# Mutating a minibinder against a DUF2695 domain-containing protein

The starting design was an 83-residue helical minibinder, modelled with its first helix lying across a DUF2695 domain-containing protein from Clostridiaceae. Every structure and binding outcome here came from computation, not experiment.

Target sequence: MPQFKAYIKNGEIMLEGADEKIDYFTQFLDEMDEACDEAFCDCNSNDKAREVVEKYLPEYEDEIMALFEDNGGYCDCEVGKNAMAKNIVIKKLGHFMDLQDVE

Starting binder sequence: PSEREVIARIKLQRARAMVAKVYHAVIKKGDPKAVSLERIDEILEKVRRLLRKAEESGMERIAAKYRKMIRRLERLRRIVEAA

Here is the predicted structure of the unmutated complex.
């Protein structure tokens, strides 16, 4: 379970949380960039992206993968182009963490 | 700080998207005339600026990714120029 908040305020990304959890998310973003490399995408599946999400954010895997596909991310490079570049994961996780923190 | 690195990686993802769109048009669709040299040069300028910032901040893994993107854009530029 991620224990940090990420959201957008006035066009800027805001991060709040423990340094170790933010570092963990940094590693997730690094591996997502590798998974979404356009030169290594066969355009047949989002399996590489799914593997990274499963590794780092297993509690949210189904929701995140559905979010990718809803935004056209049916293959790894489209995940990069259409979802990751639009901060969709940060927006979704920020919502979940806010609800969890309140509860 | 970890927060600066997260933000830098988010910017990297935006740069990847710009490069990936050019790559898709030129290589996967085989339509180099769909991309202008002006657009590629604009993206190159942005990625080179991001590279300098990553180098100045000591974020070597991010800088290496930008250098790879620049080499890829330069190859794509040669294809577009020759079309």
């Amino acid at each position: 379970m991620p224990q940090f908040k990420a959201y957008i305020k006035n066009g800027e990304i805001m991060l709040e949380g423990a340094d170790e959890k933010i570092d963990y998310f940094t590693q997730f973003l690094d591996e997502m960039d590798e998974a979404c490399d356009e030169a290594f995408c066969d355009c047949n599946s989002n399996d590489k992206a799914r593997e990274v999400v499963e590794k780092y954010l297993p509690e949210y895997e189904d929701e995140i993968m559905a979010l990718f596909e809803d935004n056209g991310g049916y293959c790894d490079c489209e995940v990069g182009k259409n979802a990751m570049a639009k901060n969709i994961v940060i927006k979704k996780l920020g919502h979940f963490m806010d609800l969890q923190d309140v509860e | 700080p970890s927060e600066r690195e997260v933000i830098a990686r988010i910017k990297l993802q935006r740069a990847r998207a710009m490069v990936a769109k050019v790559y898709h048009a030129v290589i996967k669709k085989g339509d180099p005339k769909a991309v202008s040299l002006e657009r590629i040069d604009e993206i190159l300028e942005k990625v080179r600026r991001l590279l300098r910032k990553a180098e100045e901040s000591g974020m070597e893994r991010i800088a290496a990714k930008y250098r790879k993107m620049i080499r890829r854009l330069e190859r794509l530029r040669r294809i577009v120029e020759a079309a």

Early in helix 1, binder Val6 and Ile10 met a largely hydrophobic target surface that included Ile13, Phe25 and Ile90. Binder Arg9 and Arg16, with Arg61, Lys65 and Arg72 from helix 3, formed salt bridges along an acidic strip made of target Asp30, Asp33, Asp37, Glu34 and Glu38. Farther along, helix 1 passed target Met84, Lys81 and Cys43. Each step mutated the working design, meaning the best binder so far.

## 1. p.Gln13Glu + p.Met69Leu

The predicted interface for this pair was likely far worse than that of the starting design. Binder Gln13 had rested on target Met84, while binder Met69 only grazed target Asp33. The variant could not be placed reliably. A new negative charge near the acidic strip may have been repelled, but neither mutation was tested alone.

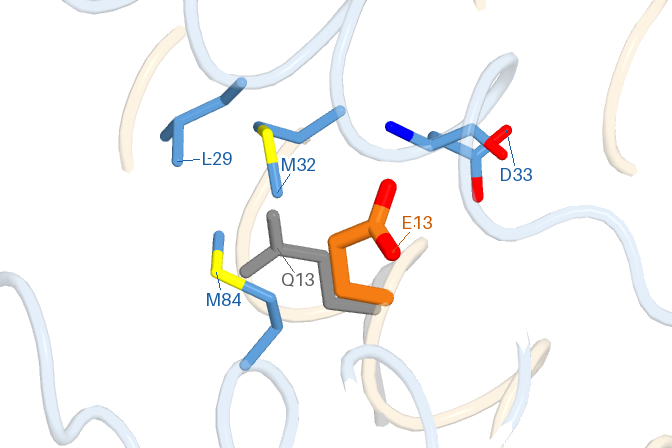
The p.Gln13Glu mutation laid onto the earlier pose, with the old side chain gray, the new one orange, and target Leu29, Met32, Asp33 and Met84 blue. Throughout, dashed lines are the polar contacts of just the one model drawn; the text counts only contacts that most of the models share.

## 2. p.Val6Tyr + p.Ile10Tyr

Modelled with the target, this variant seemed a much weaker binder. The two aliphatic side chains had fitted against target residues including Ile13, Leu15, Ile22 and Ile90. No dependable pose emerged with the tyrosines, perhaps because that surface could not accommodate two large, polar-tipped rings.

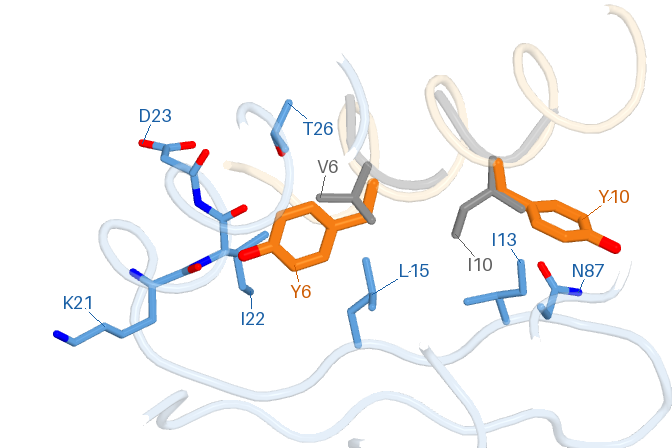
Mutations p.Val6Tyr + p.Ile10Tyr laid onto the earlier pose, with target Ile13, Leu15, Ile22 and Thr26.

## 3. p.Ala20Glu + p.Tyr23Asn

This variant's predicted affinity probably sank below that of the working design. Binder Ala20 had touched target Glu38 and Lys81, and binder Tyr23 had lain against target Glu38 and Ala39. The new pose was uncertain. Repulsion from Glu38 or loss of the aromatic ring could have contributed.

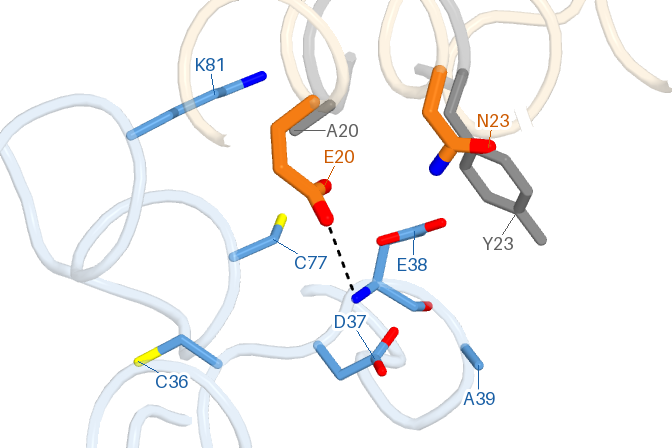
Mutations p.Ala20Glu + p.Tyr23Asn beside target Glu38, Ala39 and Lys81.

## 4. p.Arg9Lys

The computed interface for p.Arg9Lys was likely worse than the working design's. Binder Arg9 had stretched along target Thr26 and Leu29 and formed a salt bridge with Asp30. Lysine kept the charge but gave no reliable pose, suggesting that arginine's reach or broad guanidinium group mattered.

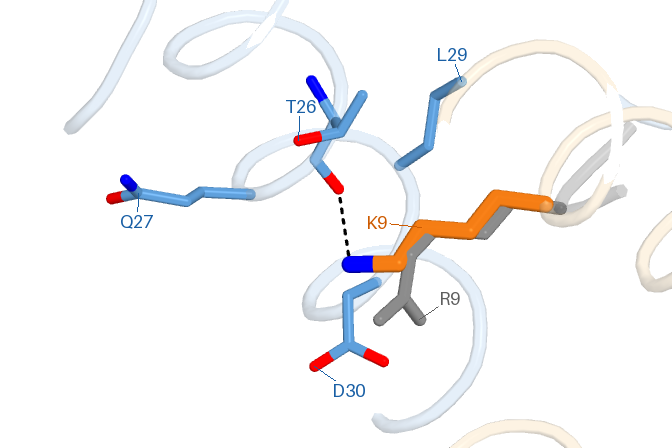
Mutation p.Arg9Lys with target Thr26, Leu29 and Asp30.

## 5. p.Gln13Leu + p.Ala20Leu

In the modelled complex, this variant seemed a much stronger binder. Binder Leu13 kept the contact with target Met84 and added Leu29 and Asp33. Binder Leu20 retained target Glu38 and Lys81 while reaching Cys77 and Gly80. Nearby, binder His24 came to rest on target Cys77, Glu78 and Lys81, although a few peripheral contacts disappeared.

Added nonpolar surface plausibly filled space that glutamine and alanine had used poorly, but the share due to each leucine was unknown. Both were carried into the working design.

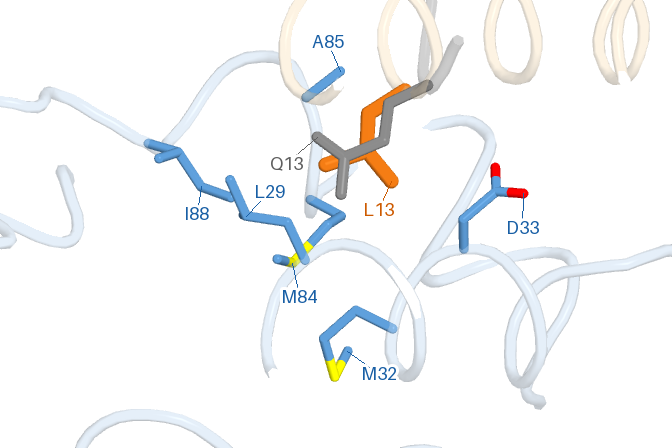
Mutation p.Gln13Leu among target Leu29, Asp33 and Met84.

## 6. p.Val47Thr

Predicted affinity probably fell below that of the new working design. Position 47 lay in binder helix 2, where neither residue made a lasting target contact. Elsewhere, binder Ile7 and Ile10 gained contacts, so the interface did not explain the decline.

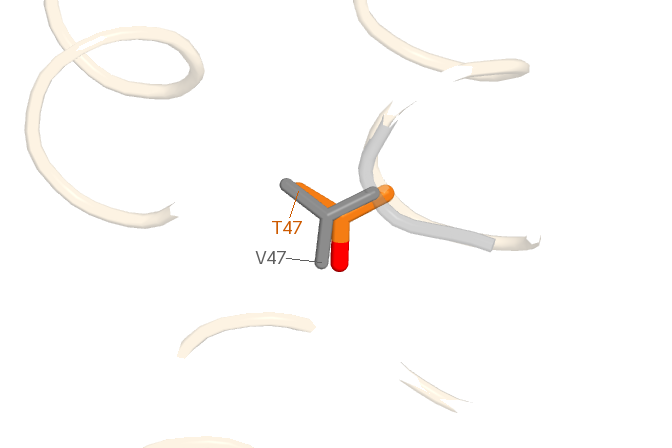
Mutation p.Val47Thr, with no target residue close enough to draw.

## 7. p.Glu3Lys + p.Leu13Phe

The predicted interface for this pair was likely far worse than the working design's. Binder Glu3 had brushed target Ile22, whereas lysine leaned on target Met97. Binder Phe13 kept leucine's partners and added target Met32, but binder Arg14 and His24 lost target Ala85 and Cys77, respectively. The ring may have disturbed neighbouring packing, though this step could not separate that from the charge reversal.

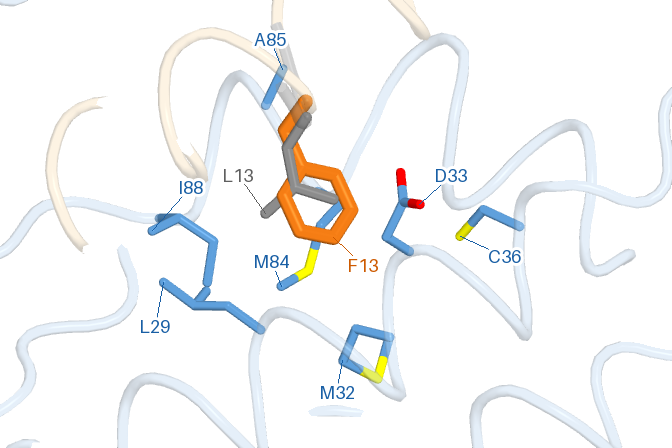
Mutation p.Leu13Phe with target Leu29, Met32, Asp33 and Met84.

## 8. p.Lys11Val + p.Arg16Lys

This variant appeared to bind more weakly in the model. Binder Val11 settled against target Val102, which lysine had only skimmed. Binder Lys16 kept arginine's salt bridges to target Asp33 and Asp37 but lost the bridge to Glu38 and the contact with Cys36. Its smaller charged group was a plausible, though not isolated, cause.

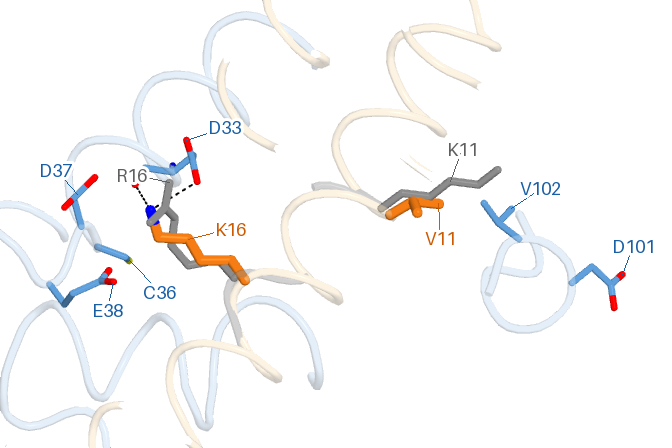
Mutations p.Lys11Val + p.Arg16Lys with target Asp33, Asp37, Glu38 and Val102.

## 9. p.Arg4Leu + p.Leu13Val

Expected affinity probably dropped below the working design's. Binder position 4 had no stable target partner before or after. Binder Val13 touched target Met84 and Ala85 but no longer reached Leu29 or Asp33. Valine may have been too short, and it generally suits helices less well, although an effect from position 4 remained possible.

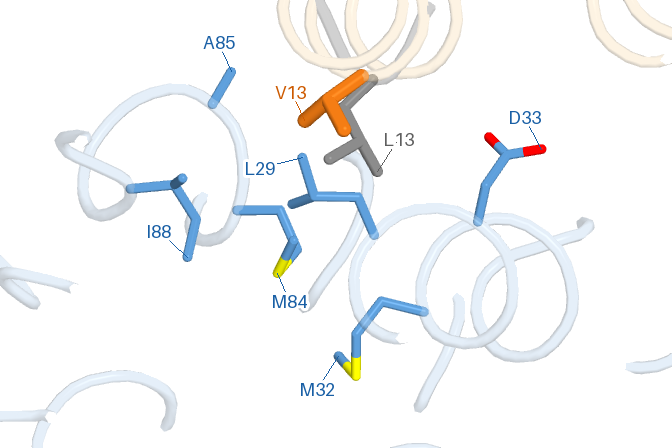
Mutation p.Leu13Val among target Leu29, Asp33, Met84 and Ala85.

## 10. p.Arg16Asn

The computed interface for p.Arg16Asn was likely far poorer than the working design's. Binder Arg16 had bridged target Asp33, Asp37 and Glu38, and the variant had no trustworthy pose. Short, neutral asparagine presumably could not replace a long cation in that acidic cluster.

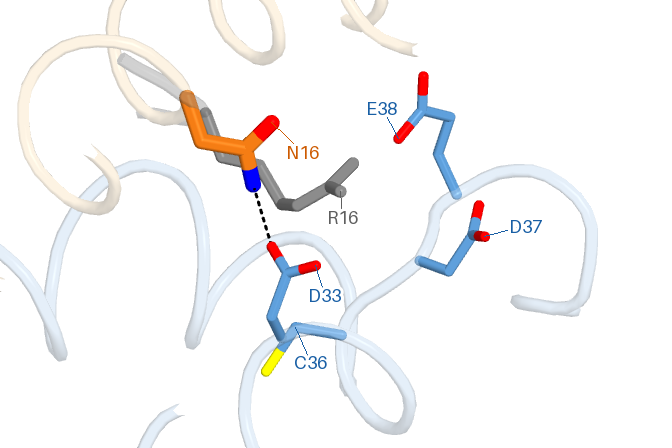
Mutation p.Arg16Asn beside target Asp33, Asp37 and Glu38.

## 11. p.Glu5Met + p.Lys28Gly

Modelled in complex, this variant seemed a far weaker binder. Binder position 5 only grazed target Thr26 with either side chain. Glycine removed the contact between binder Lys28 and target Cys43, while binder His24 lost its packing against target Glu78 and gained a hydrogen bond to target Lys81. Flexible glycine may have loosened this part of helix 1, but it was not tested separately.

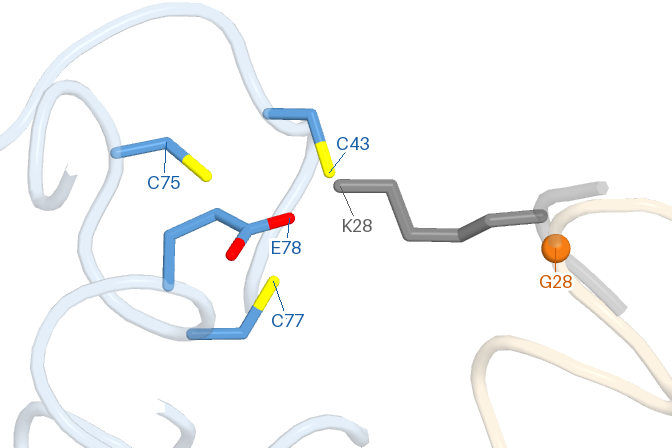
Mutation p.Lys28Gly with target Cys43, Cys75, Cys77 and Glu78.

## 12. p.Lys65Leu

Predicted affinity probably sank far below the working design's. From helix 3, binder Lys65 had formed salt bridges with target Asp33 and Glu34, whereas leucine scarcely reached Asp33. Charge pairing from this flanking helix therefore appeared to be an important part of the interface.

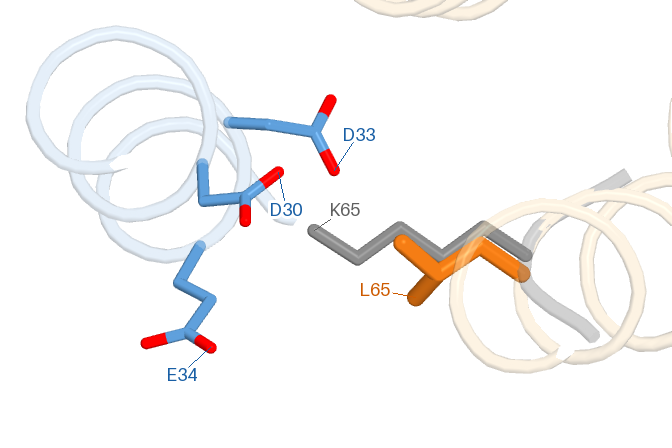
Mutation p.Lys65Leu beside target Asp30, Asp33 and Glu34.

## 13. p.Leu12Ala + p.His24Trp

The predicted interface for this pair was likely about equal to the working design's. Binder Ala12 lost leucine's contact with target Asp33. Binder Trp24 kept histidine's packing partners and added target Cys43, but gave up a hydrogen bond to target Glu78. Gains and losses may have cancelled, or both mutations may have mattered little. Neither was retained.

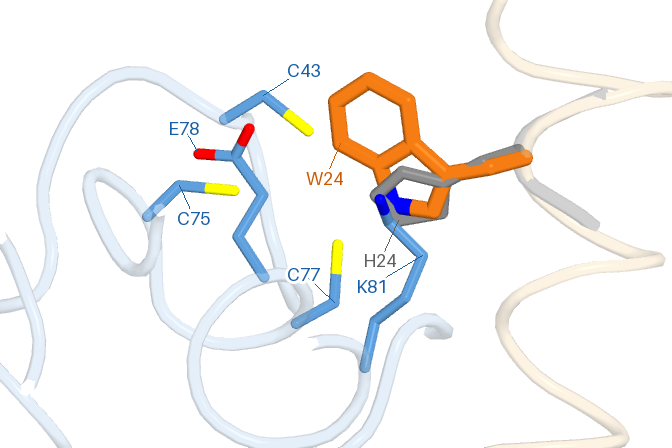
Mutation p.His24Trp with target Cys43, Cys77, Glu78 and Lys81.

## 14. p.Leu13Phe

On its own, p.Leu13Phe seemed to give a much weaker binder in the model. As in step 7, the ring added target Met32 while binder His24 lost target Cys77. Phenylalanine alone was thus enough for a large predicted loss, possibly because its bulk kept the helix from seating properly despite the extra local contact.

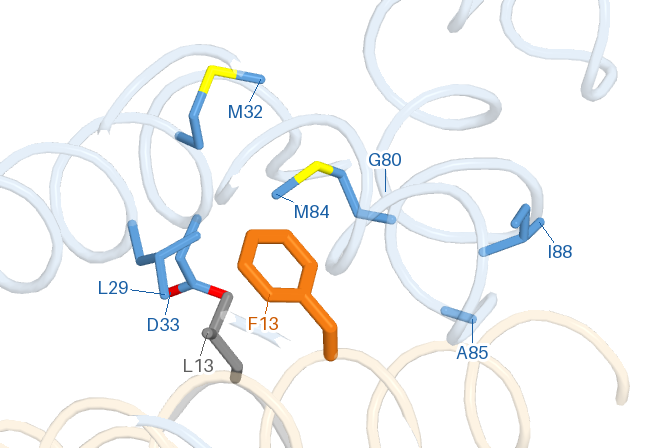
Mutation p.Leu13Phe among target Leu29, Met32, Asp33 and Met84.

## 15. p.Arg14His

This variant's predicted affinity probably rose far above the working design's. Binder His14 preserved arginine's contact with target Ala85 and added a hydrogen bond to target Asn87. The pose shifted: binder Ala17 met target Ala85, and binder Lys65 bridged to target Asp30. Binder Arg16 lost some packing but kept its salt bridges.

The compact imidazole ring may have offered a hydrogen bond at a suitable distance while letting the helix settle. This mutation joined the two leucines in the working design.

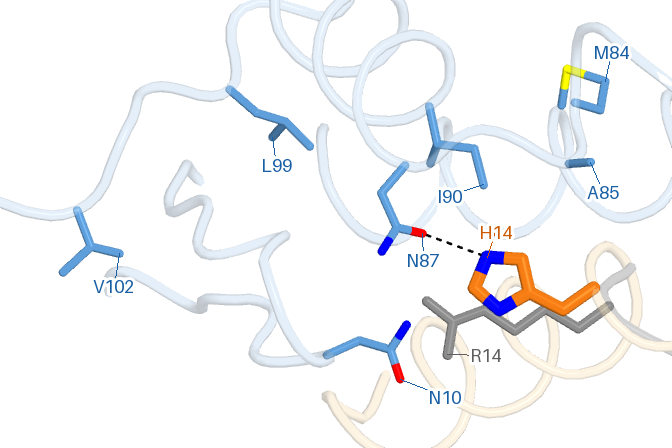
Mutation p.Arg14His with target Met84, Ala85 and Asn87.

## 16. p.Ile10Phe + p.Ala17Thr

The computed interface for this pair was likely far worse than that of the updated working design. Binder Phe10 kept target Ile90 but exchanged Asn10 and Ile13 for Leu29, Ile88 and Leu99. Binder Thr17 lost target Ala85 and hydrogen-bonded to the backbone of target Gly80. The pose moved, suggesting that extra bulk at one or both sites displaced the helix.

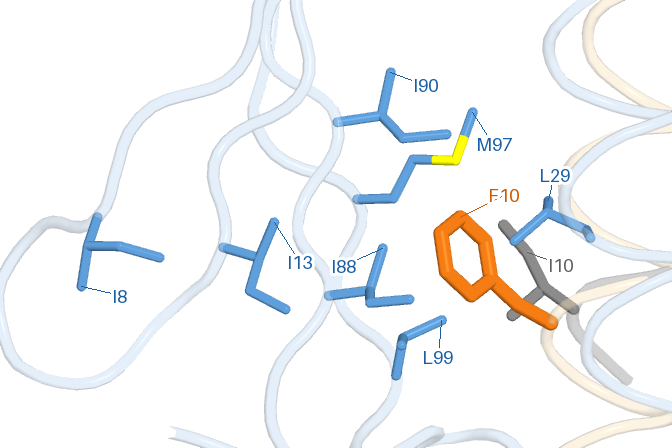
Mutation p.Ile10Phe among target Ile13, Leu29, Ile88, Ile90 and Leu99.

## 17. p.Glu3Lys

The modelled variant seemed a far weaker binder. In the working design, binder Glu3 lay against target Tyr7, whereas lysine merely brushed target Asp19 and Ile22. The hydrogen bond from binder His14 to target Asn87 also vanished, as did the contact between binder Leu13 and target Leu29. Reversing a charge near the helix's start may have altered the fit farther along it.

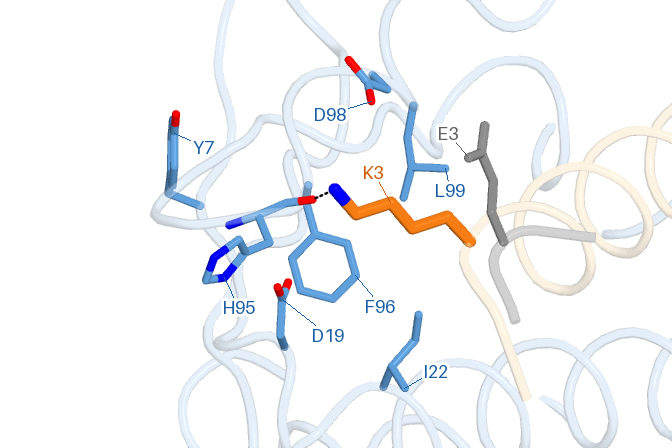
Mutation p.Glu3Lys with target Tyr7, Asp19 and Ile22.

## 18. p.Leu13Phe

Expected affinity probably fell far below the working design's. Binder Leu13 had sat against target Leu29, Asp33 and Met84, and this time the phenylalanine variant could not be positioned with confidence. The presence of binder His14 had apparently made no more room for the ring.

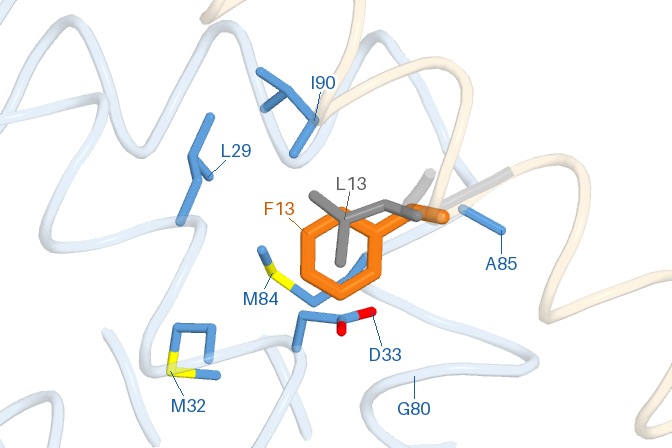
Mutation p.Leu13Phe beside target Leu29, Met32, Asp33 and Met84.

## 19. p.Arg9Leu

The predicted interface for p.Arg9Leu was likely far worse than the working design's. Binder Leu9 still touched target Thr26, Leu29 and Asp30 but could not form the salt bridge. The pose shifted, breaking the links from binder His14 to target Asn87 and the salt bridge from binder Arg16 to target Asp37. Together with step 4, this suggested that the site needed both arginine's charge and its shape.

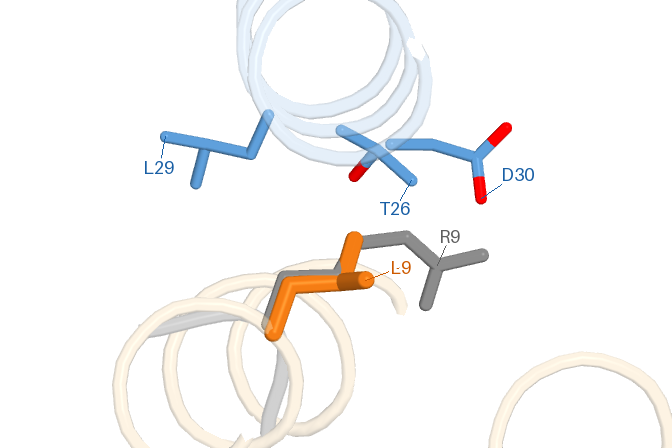
Mutation p.Arg9Leu with target Thr26, Leu29 and Asp30.

## The resulting design and what the target wants

The best design overall came from step 15 and carried p.Gln13Leu + p.Arg14His + p.Ala20Leu. Its interface was modelled with confidence, and it was predicted to bind far better than the start.

Final binder sequence: PSEREVIARIKLLHARAMVLKVYHAVIKKGDPKAVSLERIDEILEKVRRLLRKAEESGMERIAAKYRKMIRRLERLRRIVEAA

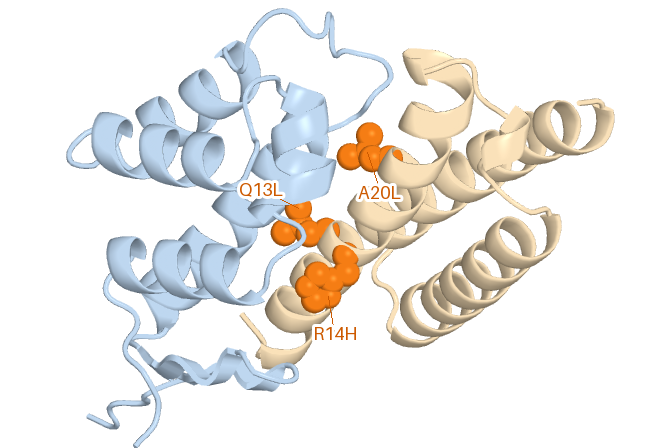
The whole final complex, with the target pale blue, the binder pale orange, and the side chains from p.Gln13Leu + p.Arg14His + p.Ala20Leu as orange spheres.

The predictions favored closely fitted side chains along binder helix 1. Leucines at 13 and 20, introduced together, covered the target around Leu29 and Met84 and around Cys77 and Lys81. Histidine at 14 supplied a hydrogen bond to target Asn87. Binder Val6, Ile10 and Ala17 were best left at their modest size, although they were varied only in pairs.

Along the target's acidic strip, the predictions favored long positive side chains on the binder: arginine at 9 and 16 and lysine at 65, accompanied by the untested Arg61 and Arg72. They disfavored neutral replacements at 9, 16 and 65, even lysine at 9, lysine in place of Glu3, and phenylalanine at 13. Paired mutations also cast doubt on glutamate at 13 or 20, valine at 13 and glycine at 28.